An antibody Fv against ATPase P, change by change

A phenylalanine on a loop of the target is the most distinctive residue of this site, with side chains from both antibody chains gathered around its ring. The target is ATPase P from Betaproteobacteria, possibly just one domain of it, and the binder is an Fv made of VH and VL. Every structure and every effect on binding described here is a computed estimate, untested by experiment.

Target sequence: MTVCEFGIIGMRDEQCLRTVTNAIQDLPGITHVEITLASGRATIEFGTFVSEADIRQAVEDAGFATE

Starting design: VH: EVQLLESGGGLEQPGGSLRLSCVVSGFTFNAPRLNWVRQAPGKGLEWVAIILDGSGRTYHADSVKGRFTISRDDSKNTLFLQMNNLRAEDTAVYYCTTEFRITRSQEQYFWGQGTLVTVSS VL: DIVMTQSPLSLPVSPGEPASISCRSTQSFTGSTNIYIDWYLQKPGQSPQLLIYLASKRYSGVPDRFSGSGSGTYFTLKISRVEAEDFGVYYCVQTLEAPWTFGQGTKLEIK

Predicted complex (target, then binder):
């Protein structure tokens, strides 16, 4: 299993957090998603068939920038 | 209704080649991943290969790496398995399978009926 | 590779009785939000059919007598009351890491 960490910009409330979390969890192969709304910090665990690039793209497709 | 139909199986000699096809019909969504899974007569299931949507990344089981190549032609909704340098242990029914997630609580899985590959001298 | 080991390999059961099949992995899924362990039934002469995905979710159209559970390295498929159409070979599979790995199969057969 692989872990990545990155920042998410633009989450303003619990609805934004829910939207981003759902977008990441819809990827097949995500095993853990931890996102702190206050910091924008994401920690994601995943398997072979998904990449950090895929995860970042899912966040951006949901309307939020990554850093 | 989604259907998967495999073809291209048959009898080959060791060292020979076959190309399997799987035509996907009834799709209203892009398939994110397509797989080949095989089953030797009287044996269990063995994963062979996967091809992912988008980048077209592929992974192959070690037992077939360098000999088999998975590919897809999205314009024809067709999945392929090019099988080169065939061995007796490649004798199996080959299934194509696909998986989607429609919602977090709903996924769709489809399996074809299989096509038999026999490798013998 | 993650090895999936099923037990038992053969399970004689009379219709109407419960059945329980286990699957053990060499890699722990402890702490995972999604657990990519699936259960399939293969009836004689047929393609495998999905019963349970994500360790515990019943696939569409699967009767509620089937349930899946487990975490860490130990997973269980249970049938509360075996019906005639339930006989066949059951497989667990992990689909998280390449290669996918199946258990050896458990043949559910009439006692």

Numbering is sequential along each chain, and binder residues carry the label VH or VL. The phenylalanine is target F49, surrounded by VH I50, L52 and Y59 and VL A98 and W100. The first CDR loop of VL lies along target P28 to T31, its third runs past target M1, G47 and T48, and VH R57 forms a salt bridge with target D54. Each candidate is built on the running best and compared with it, beginning with the starting design.

The first candidate changes Y to S at position 59 of VH, in CDR-H2. With this applied, predicted binding is greatly reduced. The tyrosine lies against target T48 and F49 and hydrogen bonds to the T48 backbone, whereas the serine variant cannot be placed reliably on the target. Serine keeps a hydroxyl but probably lacks both the reach for that bond and the surface to cover F49. The tyrosine stays.

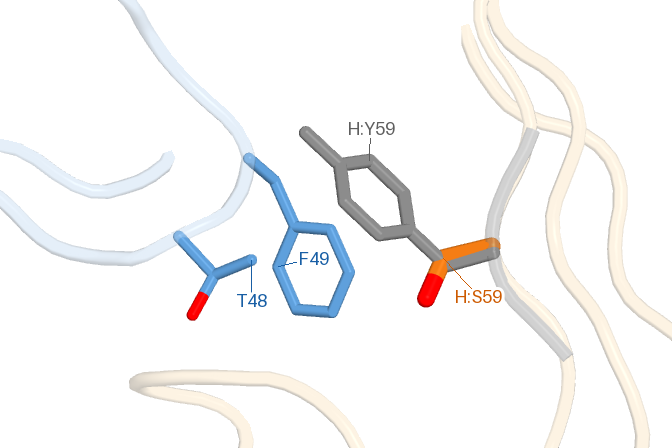
VH Y to S at position 59, laid onto the earlier pose near target T48 and F49, with the old side chain gray, the new one orange and target residues blue. These views use one predicted model apiece and draw its polar contacts as dashes; some don't hold up in repeat predictions, and the text doesn't count them.

Next come R to S at position 104 of VH and T to L at position 95 of VL. The computed verdict on the pair is much weaker binding. VH R104 only grazes target N22, Q25 and D26, and VL T95 only grazes F49, yet the variant has no dependable bound position. Such light contacts do not explain the loss, and the two changes cannot be separated here. Neither is kept.

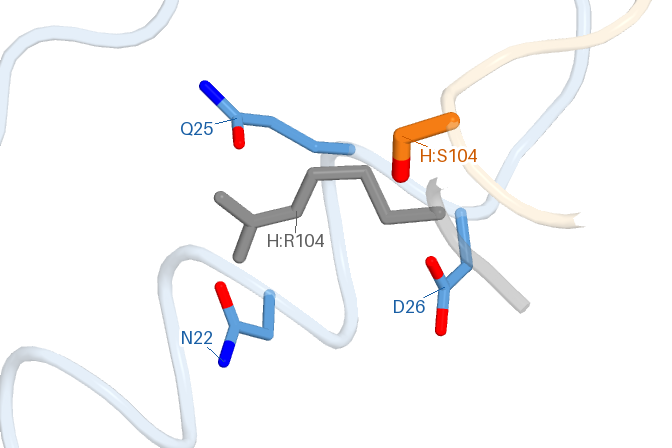
VH R to S at position 104, laid onto the earlier pose beside target N22, Q25 and D26.

Another candidate changes E to I at position 97 of VL, in CDR-L3. All told, it is expected to bind about as well as the running best. The glutamate hydrogen bonds to target T48 and to the backbones of M1 and T48, while touching G47. Isoleucine gives up those bonds and rests against M1 and G47, so nonpolar contact may make up for the polar contact lost. With nothing gained, the glutamate remains.

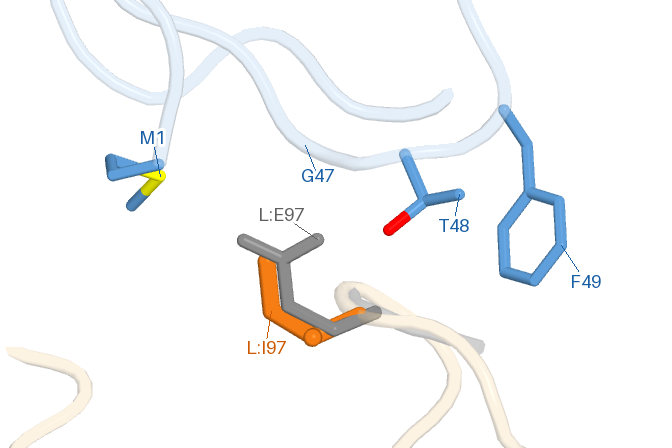
VL E to I at position 97, with target M1, G47, T48 and F49.

With Y changed to W at position 36 of VL, in CDR-L1, binding is predicted to improve. The tyrosine covers target P28 and G29 and hydrogen bonds to the backbones of G29 and I30. Tryptophan covers the same residues and keeps the I30 bond, though not the one to G29, and elsewhere VH R104 settles against target D26. Proline and glycine leave a shallow surface with accessible backbone, which plausibly suits a broader ring that can still donate a hydrogen bond. This becomes the running best.

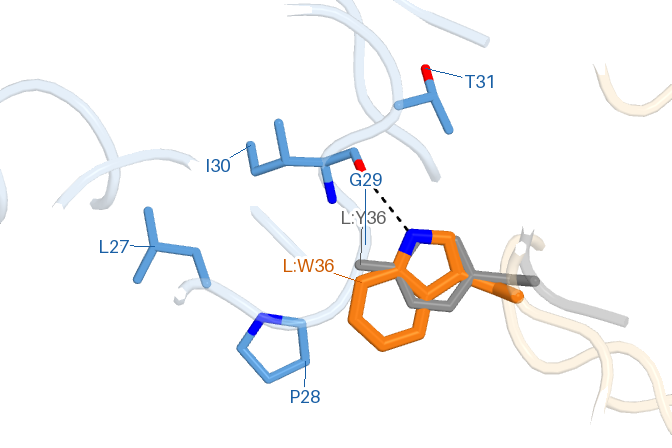
VL Y to W at position 36, with target L27 through T31.

For P to W at position 32 of VH, in CDR-H1, the modeled verdict is sharply reduced binding. The proline has no lasting contact with the target, and the tryptophan variant finds no convincing way to dock. Contacts offer no explanation, but trading a small, rigid residue for a very bulky one could disturb the loop that presents VH R33 to target P28. The change is dropped.

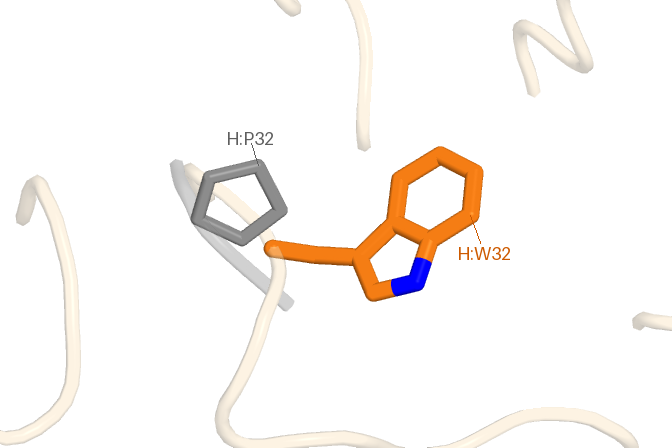
VH P to W at position 32, laid onto the earlier pose, with no target residue near enough to draw.

The next candidate combines A to I at position 31 and R to G at position 101, both in VH. Overall it is predicted to bind far more weakly. VH A31 makes no steady contact, while VH R101, in CDR-H3, at this stage leans on target D26 and hydrogen bonds to its backbone. The variant's placement is uncertain. Losing the arginine's contacts could matter, but so could added bulk in CDR-H1, and both changes are discarded.

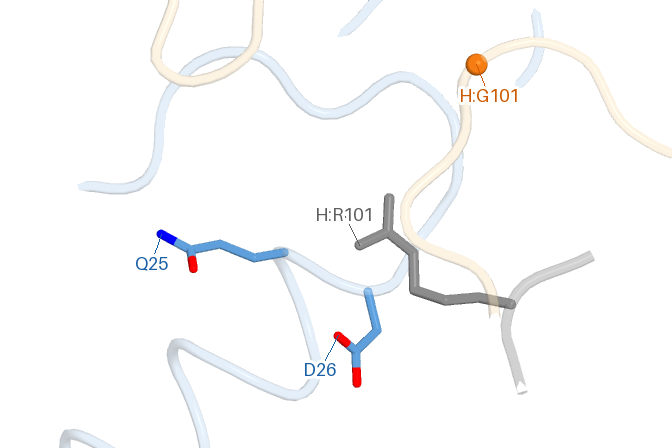
VH R to G at position 101, laid onto the earlier pose beside target Q25 and D26.

With T changed to I at position 95 of VL, and nothing else altered, computed binding falls steeply. The threonine merely brushes target F49, but the isoleucine variant has no reliable pose. Since leucine here also belongs to a much weaker candidate, I suspect the small polar side chain helps shape CDR-L3, whose next residues meet the target directly. Threonine is retained.

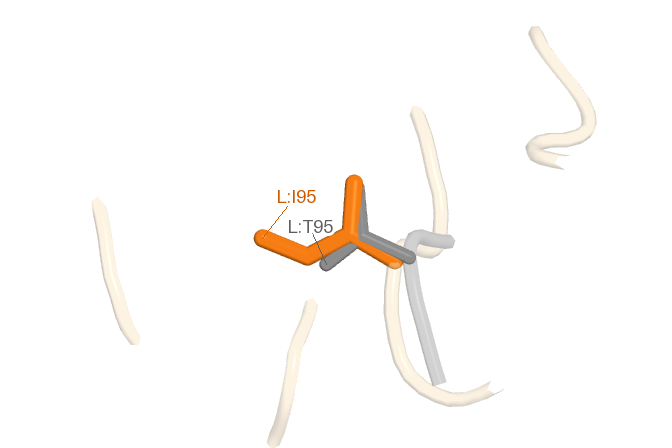
VL T to I at position 95, laid onto the earlier pose, with no target residue near enough to draw.

Two VL changes follow together, T to F at position 95 and E to W at position 97. The predicted verdict is greatly reduced binding. The threonine's faint contact with target F49 and the glutamate's bonds to M1 and T48 give way to a complex that cannot be modeled with confidence. This fits a dislike of larger hydrophobic residues at VL 95, though the tryptophan's share is unknown. Neither is carried forward.

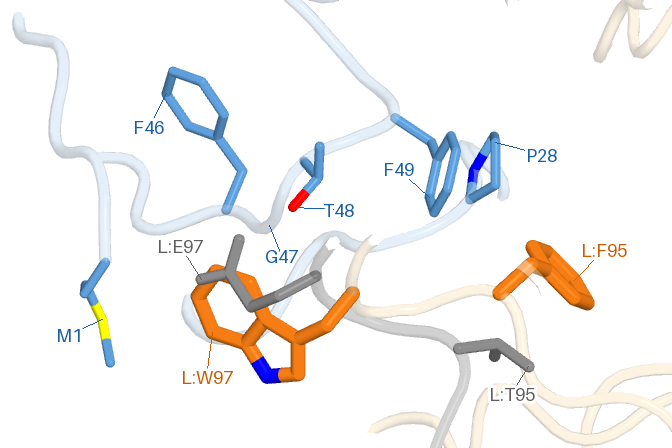
VL E to W at position 97 and T to F at position 95, with target M1, P28 and F46 through F49.

A further candidate changes R to N at position 101 of VH. All told, it is expected to bind far more weakly. The arginine reaches target D26 and its backbone, while the asparagine variant settles into no trustworthy pose. A shorter, neutral side chain may serve this acidic spot poorly in the present design, or asparagine may alter the loop itself. The arginine stays.

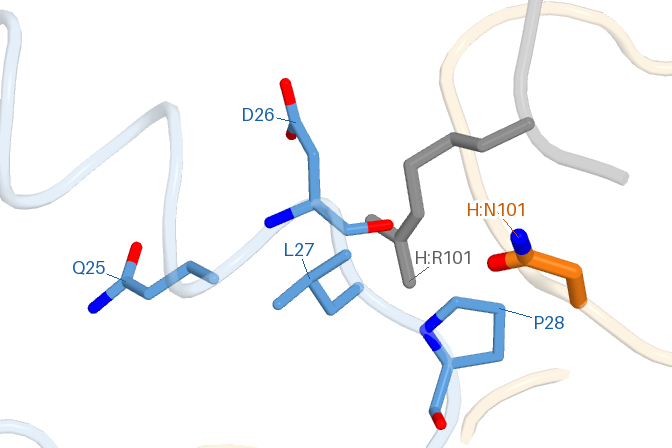
VH R to N at position 101, laid onto the earlier pose beside target Q25 through P28.

With T to S at position 103 of VH and T to D at position 33 of VL applied together, predicted binding is enhanced. VH 103 goes from no steady contact to brushing target D26. VL T33 touches target Q25 and T31 to V33, and hydrogen bonds to the I30 and T31 backbone. The aspartate keeps the backbone pairing with T31 and makes new hydrogen bonds to Q25, H32 and the V33 backbone. Its neighbor VL N34 gains bonds to Q25 and the I30 backbone, while VH R104 leaves D26. A carboxylate is a good acceptor for glutamine and histidine, making it the likelier contributor, though the pair does not prove that. Both changes enter the running best.

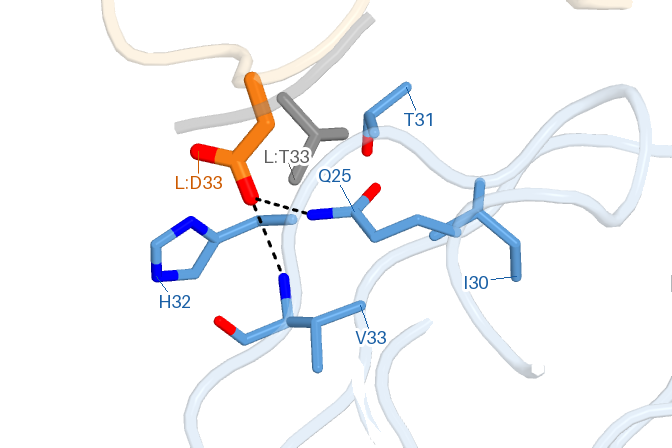
VL T to D at position 33, with target Q25 and I30 through V33.

Then come R to I at position 101 of VH and D to S at position 33 of VL. The computed verdict is reduced binding. The arginine now rests on target P28, and isoleucine touches both P28 and D26. Serine holds on to T31 but loses the aspartate's bonds to Q25, H32 and V33, and VL N34 loses its bonds to Q25 and I30. New bonds from VH R104 to Q25 and from VL S32 to T31 and H32 apparently fall short of compensating. The broken network is a plausible cause, although the isoleucine may contribute. Both are set aside.

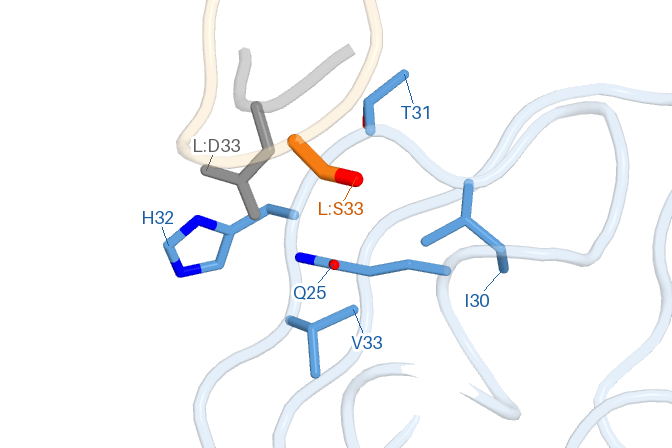
VL D to S at position 33, with target Q25 and I30 through V33.

Now R to G at position 101 of VH is tried alone. On balance, this variant is predicted to bind no differently. The arginine's contact with target P28 dwindles to a faint touch on L27 and P28, VL D33 loses some contact with T31, and VL N34 loses its Q25 bond. So the arginine looks dispensable in this background. Perhaps the remodeled CDR-L1 contacts reduce reliance on it, or glycine suits the loop in a way asparagine does not. The running best is unchanged.

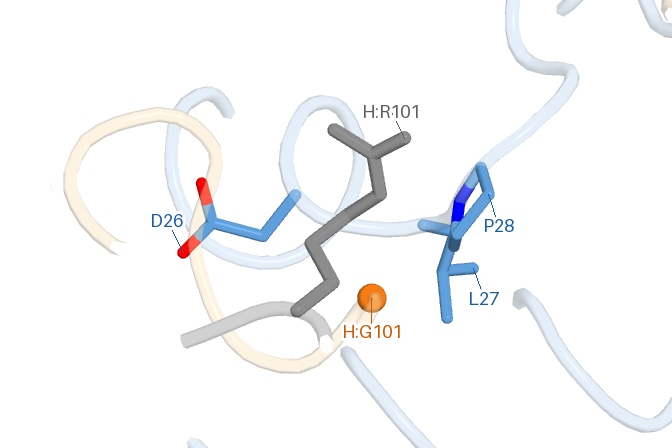
VH R to G at position 101, with target D26, L27 and P28.

With S changed to D at position 32 of VL, modeled binding weakens. The serine hardly meets target T31, and the aspartate gains a backbone pairing with it, while VH R104 bonds to Q25. However, VL D33 loses its bond to H32 and some contact with T31, and VH R101 leaves P28. Adjacent carboxylates may repel each other and pull the more useful one out of place. Serine is kept.

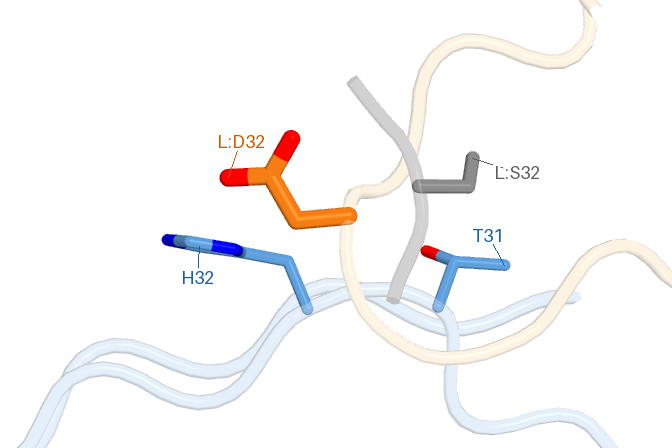
VL S to D at position 32, with target T31 and H32.

For F to Y at position 29 of VL, the predicted verdict is improved binding. Neither ring makes steady contact with the target, and the only differences are losses, of VH R101 against P28 and VL D33 against T31. The contacts therefore do not explain the gain, though the added hydroxyl might help to position CDR-L1. This candidate becomes the running best.

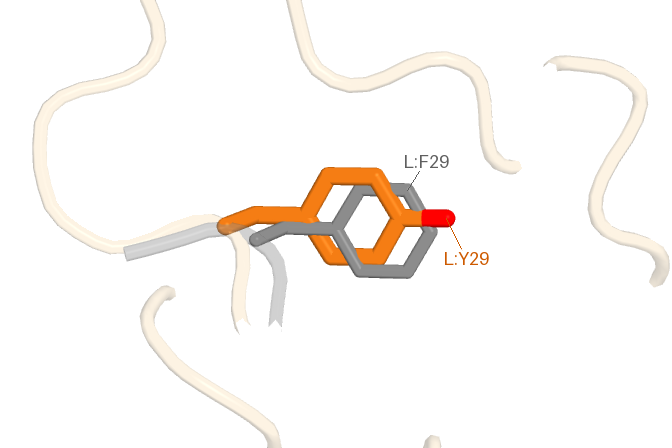
VL F to Y at position 29, with no target residue near enough to draw.

The next candidate carries D to S at position 33 of VL on its own. All told, it is expected to bind more weakly. The aspartate's hydrogen bonds to target Q25, H32 and the V33 backbone disappear, leaving serine bonded only to T31, and VL N34 again loses Q25. This isolates the position and suggests that a short hydroxyl cannot bridge the partners that a carboxylate reaches. The aspartate stays.

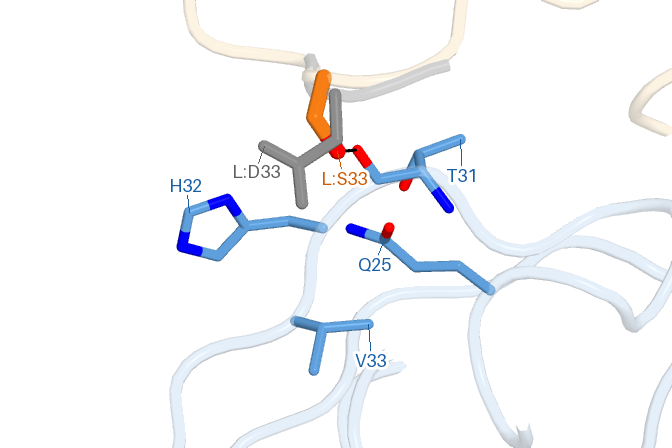
VL D to S at position 33, with target Q25, T31, H32 and V33.

With I changed to G at position 102 of VH, predicted binding is roughly maintained. Neither residue holds a contact with the target, although VH R101 returns to P28 and VL Q27 comes to rest on target M1. This CDR-H3 side chain seems to contribute little, and the change is not adopted.

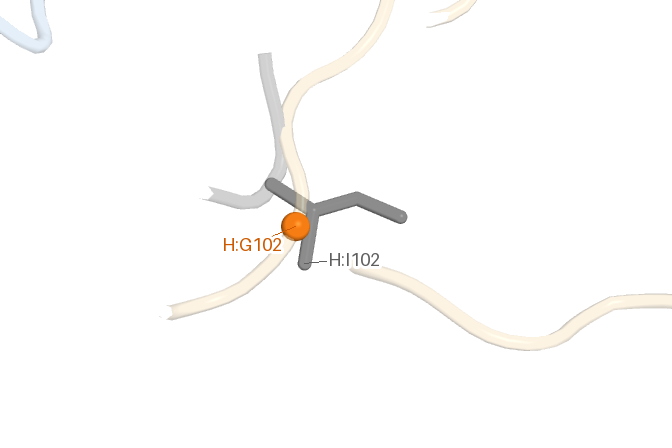
VH I to G at position 102, with no target residue near enough to draw.

The best design overall carries T to S at position 103 of VH and, in VL, F to Y at position 29, T to D at position 33 and Y to W at position 36. It is predicted to bind far better than the starting design, and its interface is modeled with confidence.

Final design: VH: EVQLLESGGGLEQPGGSLRLSCVVSGFTFNAPRLNWVRQAPGKGLEWVAIILDGSGRTYHADSVKGRFTISRDDSKNTLFLQMNNLRAEDTAVYYCTTEFRISRSQEQYFWGQGTLVTVSS VL: DIVMTQSPLSLPVSPGEPASISCRSTQSYTGSDNIWIDWYLQKPGQSPQLLIYLASKRYSGVPDRFSGSGSGTYFTLKISRVEAEDFGVYYCVQTLEAPWTFGQGTKLEIK

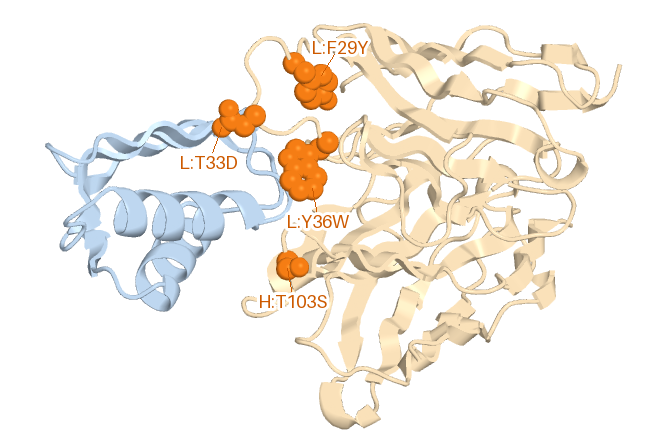
The whole final complex, with the target pale blue, the binder pale orange and side chains that differ from the start as orange spheres.

The predictions favor a binder that encloses target F49 and follows the neighboring backbone with hydrogen bonds. The enclosure comes from VH R33, I50, L52 and Y59 and VL A98 and W100, with VL L96 pairing with T48 and VH R57 meeting D54. Of these only VH 59 is varied, and it prefers tyrosine to serine. On the other side of the site, the models favor a broad aromatic hydrogen bond donor at VL 36 over target P28 and G29, and a carboxylate at VL 33 bridging Q25 and H32 with help from VL N34. Tyrosine is preferred at VL 29 for reasons the contacts leave open.

There is predicted latitude for isoleucine at VL 97 and, in the later designs, for glycine at VH 101 or 102. The models argue against shortening VH Y59, replacing VL D33 with serine, placing a second acid at VL 32, or putting asparagine at VH 101. They also disfavor tryptophan at VH 32 and larger hydrophobic side chains at VL 95, positions that scarcely meet the target but may shape the loops that do.